The target was a DUF3368 domain-containing protein from Cyanophyceae.

Target sequence: MIVISDTSAITNLASINKLALLPLLYQQVIIPEAVYRELVDIEPPVPGSAEVQAASWLEVKLITNREVVERLQTEVRLDPGESEAIALVLELGADLLLIDERRGRAEADRLGIKITGLLGILVEAKR

Starting nanobody, numbered sequentially along the chain: QVQLVETGGGLVQAGGSLRLSCAASGNTLRGYAVGWFRQAPGKQRELVAAIFTDGDTLYADSVKGRFTISRDNTKGSVYLQMNSLKPEDTAVYYCAAVRTRGRGPRNLYWGRGTQVTVSS

Modelled complex:
């Protein structure tokens, strides 16, 4: 199972002290480089910054198809993290995208990408 | 298929209180986990509080002790009581809901949001 995450799912889980649910549910989560930079290159640090730098369950991957990323940014007006996350789903044939932002969720849905967000993660964990 | 409607937003002075309500148009939230999120200008949308069908609740650290999420299973509505409001609580507040049955990806429904403005 290949699971890709956007920034907001990680920061929100960290802010409620539930980031450990990601490896519990999915074992391994992949993020694009833009999402990693949004998590660790911001001052003051966002929730989860330190945890993601130490996380063995988190893998950072580079996008190879920049054309898709550029189209998502310019035509759909998604931010870099969302654009790279969606592009990475398409490149890897990922099974699930963790995303909460409304425009990014709408675009993923239009592309036939399976999605969940913070509430869905929490509901799944309670089972 | 589920349309969420938030009410109760407005302008309030620091230290004041507001109560937000979330309801499904023509439906009930009884079978749903419900969360309140907020988004201030230039910031990411963040979870404020969540309530599950078994009554368990979660709160962001920034609001613990000040905000209380609850549900009325008779009306099928969910509420966010916000006390001791601070200017930092200024944001658009969104209700979100997900059905708790089944396995796998879950559809997430969002409301349109209600503005909360806390003046100093």

Nothing was measured at the bench; all structures and effects on binding are computed predictions.

## Trial 1: Val98→Leu

Val98, in the binder's CDR3, packed against the target's Leu119. Changing it to leucine was predicted to stabilize the complex.

Leu98 kept that contact and also reached the target's Val123, so the longer side chain probably covered this hydrophobic helix surface more fully. Elsewhere, the binder's Asp61 gained a backbone hydrogen bond with the target's Ser15, while CDR3 residues 102, 105 and 106 lost contacts. This variant became the template, the best design so far and the basis for further mutations.

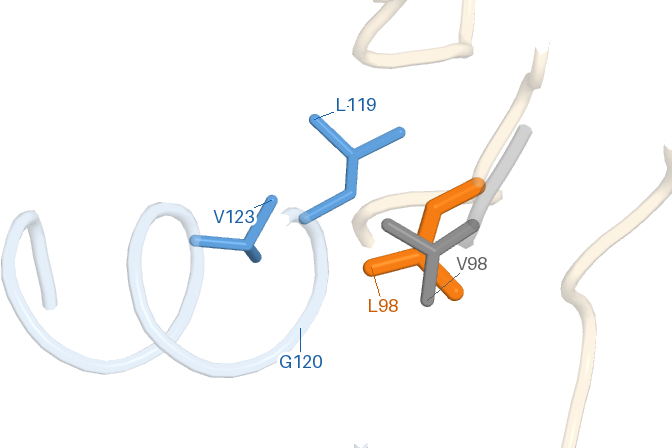
Val98→Leu beside target Leu119, Gly120 and Val123, with the old side chain in gray, the new one in orange and target residues in blue. Each close-up shows one of several predicted models, with close polar atoms joined by dashes; a bond that most other predictions lack is treated as absent in the text.

## Trial 2: Leu98→Pro

The binder's Leu98, lying against the target's Leu119 and Val123, was replaced by proline. Predicted binding after this mutation was far weaker.

No reliable pose emerged. Proline has less reach than leucine, restricts the backbone and lacks an amide hydrogen, so it may have both removed packing and distorted the base of CDR3. Leu98 stayed.

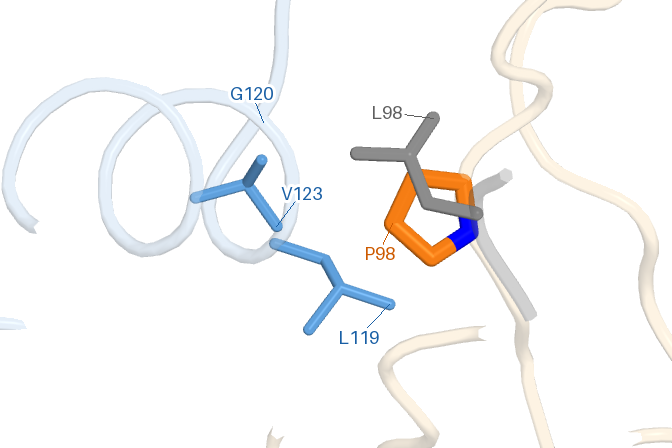
Leu98→Pro laid onto the template's pose, with target Leu119, Gly120 and Val123.

## Trial 3: Phe52→Ser

Phe52, in the binder's CDR2, rested on the target's Leu122, Val123 and Lys126. With serine there, the binder was expected to grip much more loosely than the template.

The variant could not be placed on the target with confidence. A small polar side chain presumably left this nonpolar patch uncovered, and the mutation was dropped.

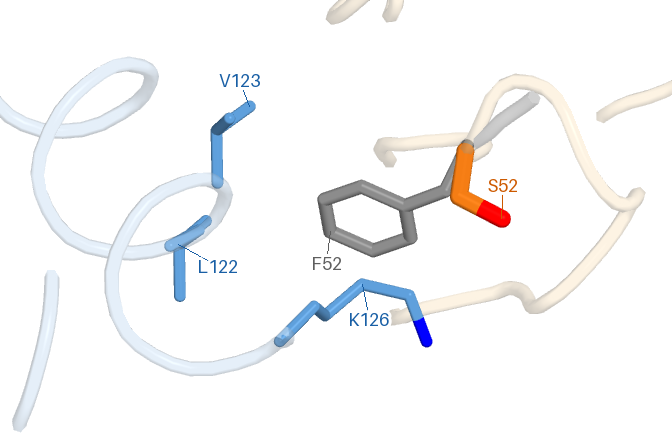
Phe52→Ser laid onto the template's pose, with target Leu122, Val123 and Lys126.

## Trial 4: Arg106→Tyr

In the template, CDR3's Arg106 only grazed the target's Asp109. The computed verdict on the tyrosine variant was a roughly equivalent binder.

Tyr106 made no consistent contact with the target. Neither residue appeared to add much to the interface in this setting, and the template was unchanged.

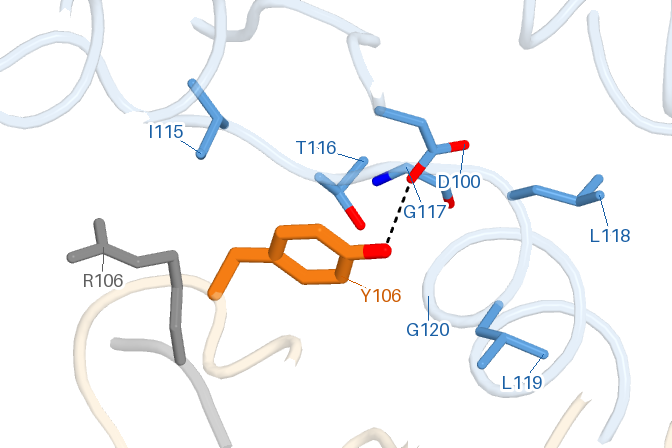
Arg106→Tyr with target Asp100 and the stretch from Ile115 to Gly120.

## Trial 5: Leu58→Glu

Leu58, in the binder's CDR2, packed against the target's Leu122. With glutamate in its place, the model suggested that binding was likely to be better.

Glu58 formed a salt bridge with the target's Lys18, although the binder's Arg45 lost a backbone hydrogen bond to the target's Asn12. Position 58 lay within reach of both a hydrophobic residue and a positive charge, and pairing with the charge seemed to be worth more. Glu58 joined the template.

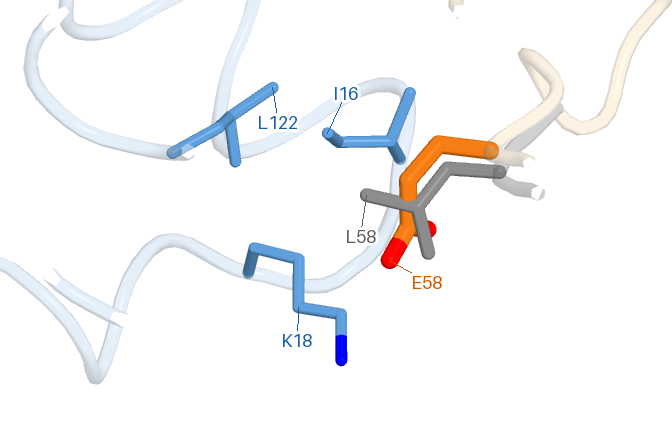
Leu58→Glu with target Ile16, Lys18 and Leu122.

## Trial 6: Phe52→Tyr/Tyr59→Arg

Two CDR2 residues changed together: Phe52, which covered the target's Leu122, Val123 and Lys126, and Tyr59, which brushed its Ser15 and Ile16. Modelled in complex, the Phe52→Tyr/Tyr59→Arg variant seemed a weaker binder.

Tyr52 retained Leu122 and Lys126 but not Val123, and Arg59 remained as marginal as its predecessor. The binder's Glu58 also lost its salt bridge to the target's Lys18. That loss may have mattered, but this trial could not assign it to either mutation. Neither was kept.

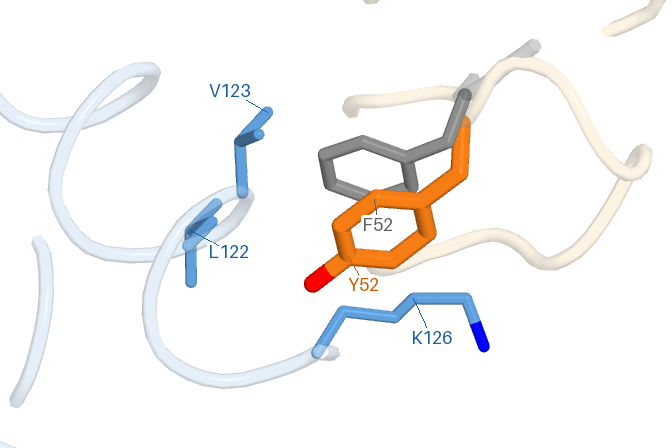
Phe52→Tyr with target Leu122, Val123 and Lys126.

## Trial 7: Phe52→Leu/Leu108→Phe

The binder's Phe52, still on the target's Leu122, Val123 and Lys126, became leucine, while CDR3's Leu108, which lay against the target's Arg105, became phenylalanine. Together, the mutations were predicted to stabilize the complex.

Leu52 packed against Leu122 and Lys126, and Phe108 stayed on Arg105. The binder also gained packing between its Glu58 and the target's Ile16, and between its Trp110 and the target's Arg102. An aromatic ring can lie favorably against arginine, and leucine may have let CDR2 settle differently, but neither mutation could be credited alone. Both entered the template.

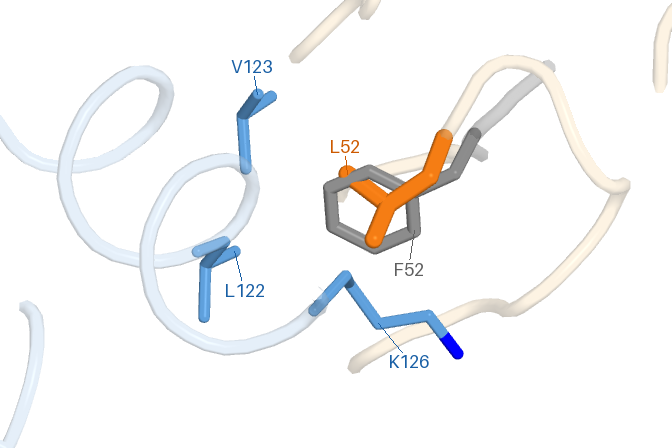
Phe52→Leu with target Leu122, Val123 and Lys126.

## Trial 8: Arg106→Tyr

The binder's Arg106, now without a steady partner on the target, was again changed to tyrosine. Computed binding after the mutation was weaker.

Tyr106 packed against the target's Asp109, while the binder's Trp110 gained packing and a hydrogen bond to the backbone at the target's Asp100. These additions did not explain the decline. A mutation that was neutral in one template had proved costly in another, and Arg106 stayed.

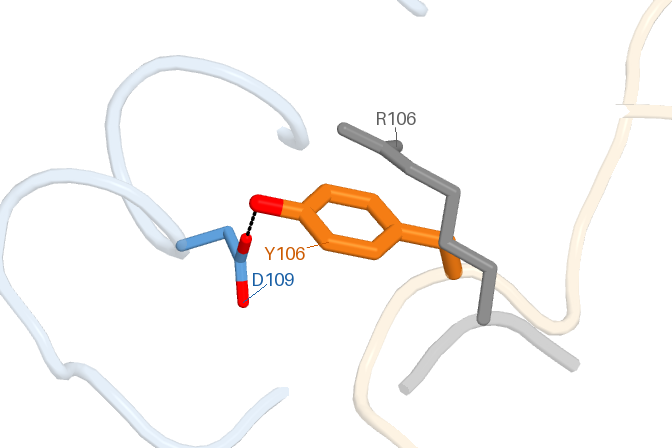
Arg106→Tyr with target Asp109.

## Trial 9: Tyr32→Leu

Tyr32, in the binder's CDR1, had no lasting contact with the target. With leucine there, the binder was expected to hold on far more loosely than the template.

Leu32 made no steady contact either, and the binder's Asp56 and Phe108 actually gained packing on the target's Lys126 and Leu119, respectively. The contacts offered no explanation, though the tyrosine may have supported the binder's own loops. It was retained.

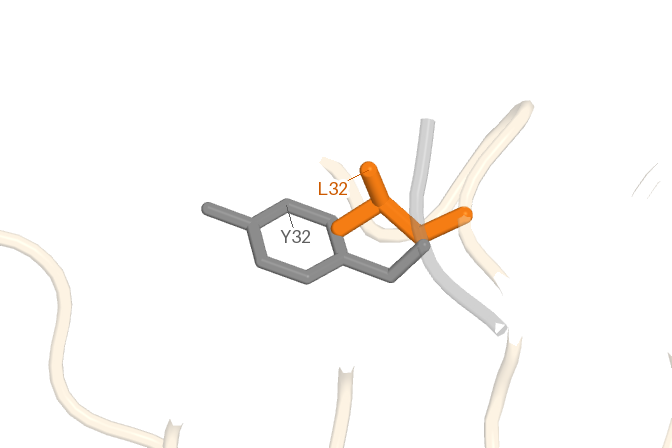
Tyr32→Leu, with no target residue close enough to be drawn.

## Trial 10: Asp54→Asn

Asp54, in the binder's CDR2, formed a salt bridge with the target's Lys126. The predicted verdict on the asparagine variant was a severely impaired binder.

Asn54 had no consistent contact with the target. Asparagine is about the size of aspartate but neutral, which pointed to the negative charge as the useful feature near this lysine. The template kept Asp54.

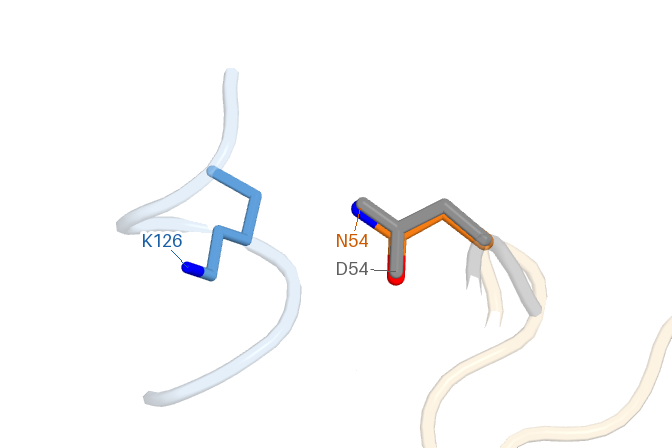
Asp54→Asn with target Lys126.

## Trial 11: Gly35→Arg

Gly35, at the end of the binder's CDR1, made only glancing contact with the target's Leu119. With arginine substituted, modelled binding was likely to be much poorer.

No dependable pose was found. A long, charged side chain probably could not fit where glycine had left room for the target's hydrophobic helix. The mutation was discarded.

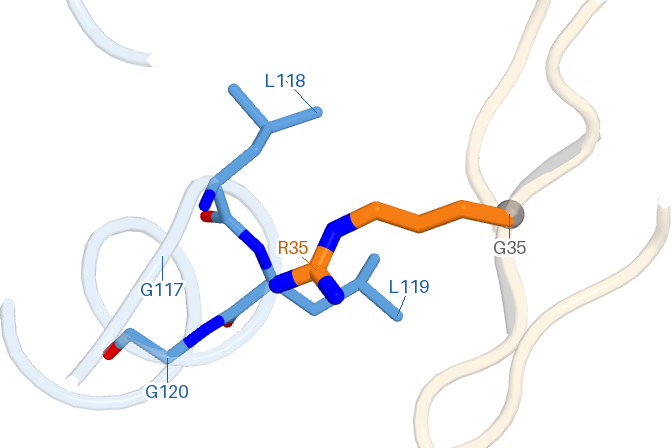
Gly35→Arg laid onto the template's pose, with target Gly117, Leu118, Leu119 and Gly120.

## Trial 12: Phe108→Lys

The binder's Phe108 lay against the target's Arg105. In the modelled complex, the lysine variant appeared to be a far weaker binder.

Lys108 formed a salt bridge with the target's Asp100 and packed against its Arg105 and Leu119. However, it brought a positive charge close to Arg105, and the binder's Arg106 now sat near the target's Arg127. Repulsion and the loss of the ring plausibly outweighed the new bridge, so Phe108 stayed.

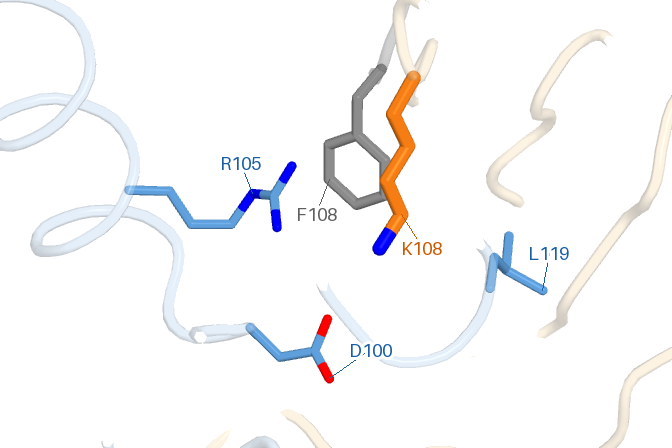
Phe108→Lys with target Asp100, Arg105 and Leu119.

## Trial 13: Leu52→Ile

The binder's Leu52, packed against the target's Leu122 and Lys126, was exchanged for isoleucine. This was predicted to leave the stability of the complex about the same.

Ile52 touched Leu122 and Val123 instead. The binder's Asp54 lost its salt bridge to Lys126, but its Asp56 gained packing on that lysine, its Trp110 hydrogen-bonded to the backbone of the target's Asp100, and its Arg45 no longer sat close to the target's Arg102. These shifts may have balanced out, suggesting that the Asp54 bridge alone did not account for trial 10. Leu52 remained.

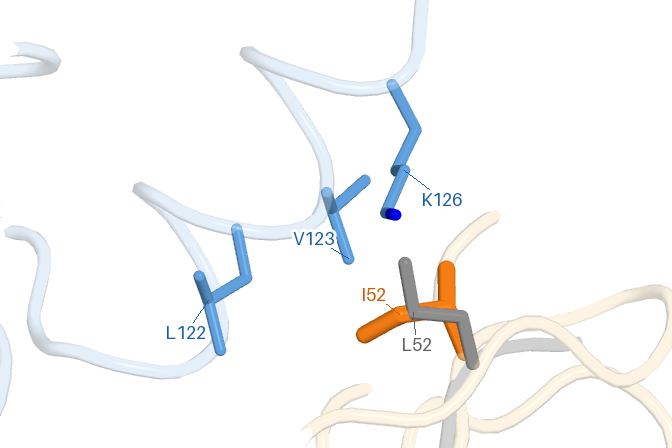
Leu52→Ile with target Leu122, Val123 and Lys126.

## Trial 14: Leu52→Tyr

The same Leu52, on the target's Leu122 and Lys126, was next changed to tyrosine. Predicted binding after this mutation was weaker.

Tyr52 added the target's Val123 to those contacts, and the binder's Gln44, Asp56 and Trp110 also gained interactions. Yet its Glu58 lost the salt bridge to the target's Lys18, just as with tyrosine in trial 6. The longer, hydroxyl-tipped ring may have nudged CDR2 out of position. The mutation was not kept.

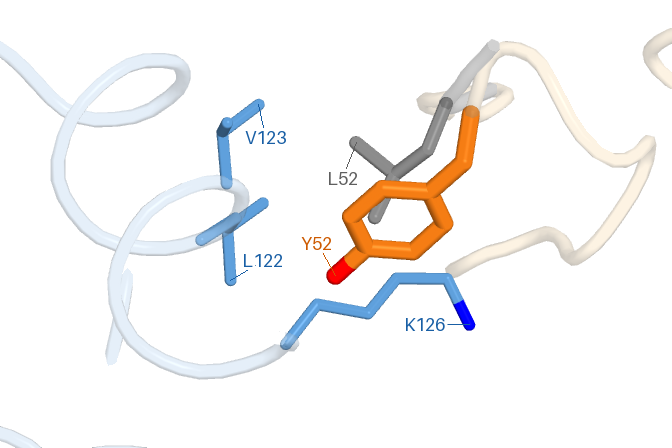
Leu52→Tyr with target Leu122, Val123 and Lys126.

## Trial 15: Leu98→Gln

In this template, the binder's Leu98 packed against the target's Leu119. With glutamine there, the binder was expected to grip more loosely.

Gln98 touched the target's Leu119 and Gly120, and the binder's Asp56 and Phe108 gained packing on the target's Lys126 and Leu119, respectively. Contact was preserved, but a polar amide against a nonpolar surface probably gave up water without good replacement hydrogen bonds. Leu98 stayed.

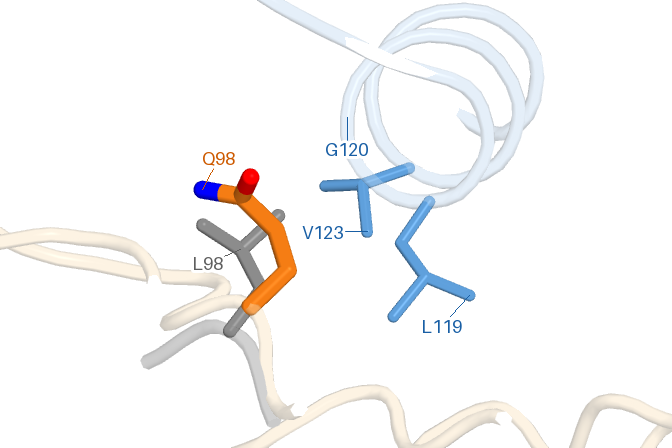
Leu98→Gln with target Leu119, Gly120 and Val123.

## Trial 16: Arg101→Gly/Arg106→Tyr

Neither Arg101 nor Arg106, both in the binder's CDR3, touched the target consistently. The computed verdict on Arg101→Gly/Arg106→Tyr was a greatly impaired binder.

The model found no convincing pose. Tyr106 alone had already hurt this template, and glycine may have loosened the loop further, but Gly101 was never tried separately. Both mutations were dropped.

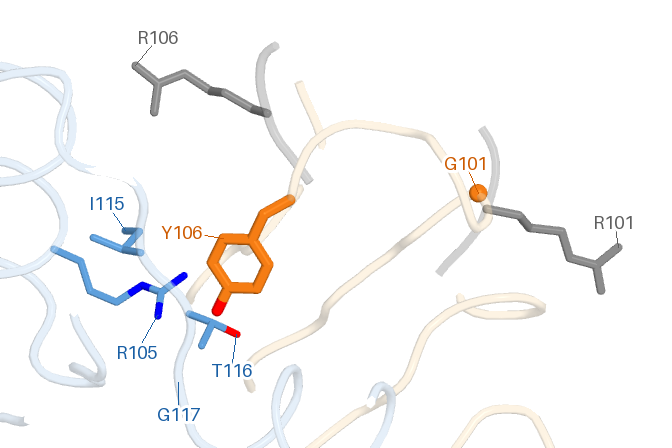
Arg101→Gly/Arg106→Tyr laid onto the template's pose, with target Arg105, Ile115, Thr116 and Gly117.

## The best design

The template from trial 7 was best overall, carrying Phe52→Leu/Leu58→Glu/Val98→Leu/Leu108→Phe. It was predicted to bind far better than the starting nanobody, with a confidently modelled interface.

Final sequence: QVQLVETGGGLVQAGGSLRLSCAASGNTLRGYAVGWFRQAPGKQRELVAAILTDGDTEYADSVKGRFTISRDNTKGSVYLQMNSLKPEDTAVYYCAALRTRGRGPRNFYWGRGTQVTVSS

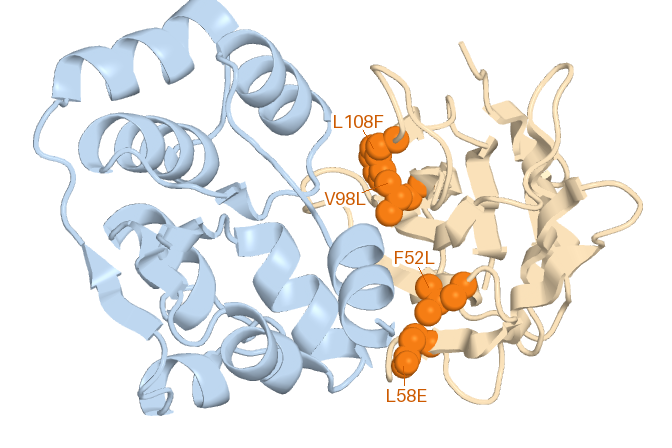
The whole final complex, with the target in pale blue, the binder in pale orange and side chains that differ from the start as orange spheres.

## What this target wanted

The predictions favored nonpolar cover for the target's helix bearing Leu118, Leu119, Leu122 and Val123, supplied by the binder's Phe37, Leu47, Leu52, Leu98 and Thr100. Leucine did best among the residues tried at binder position 98, while leucine and isoleucine were comparable at 52.

Around that patch, they favored acidic binder residues facing the target's lysines: Asp54 and Asp56 at Lys126, and Glu58 at Lys18. The binder's aromatic Phe108 and Trp110 lay against the target's Arg105 and Arg102, and framework residues Gln44, Leu47, Asp61 and Gly111 added hydrogen bonds.

On the binder, the predictions disfavored serine or tyrosine at 52, proline or glutamine at 98, asparagine at 54, arginine at 35 and lysine at 108. They also favored keeping Tyr32 and Arg106, even though neither touched the target steadily in the final design.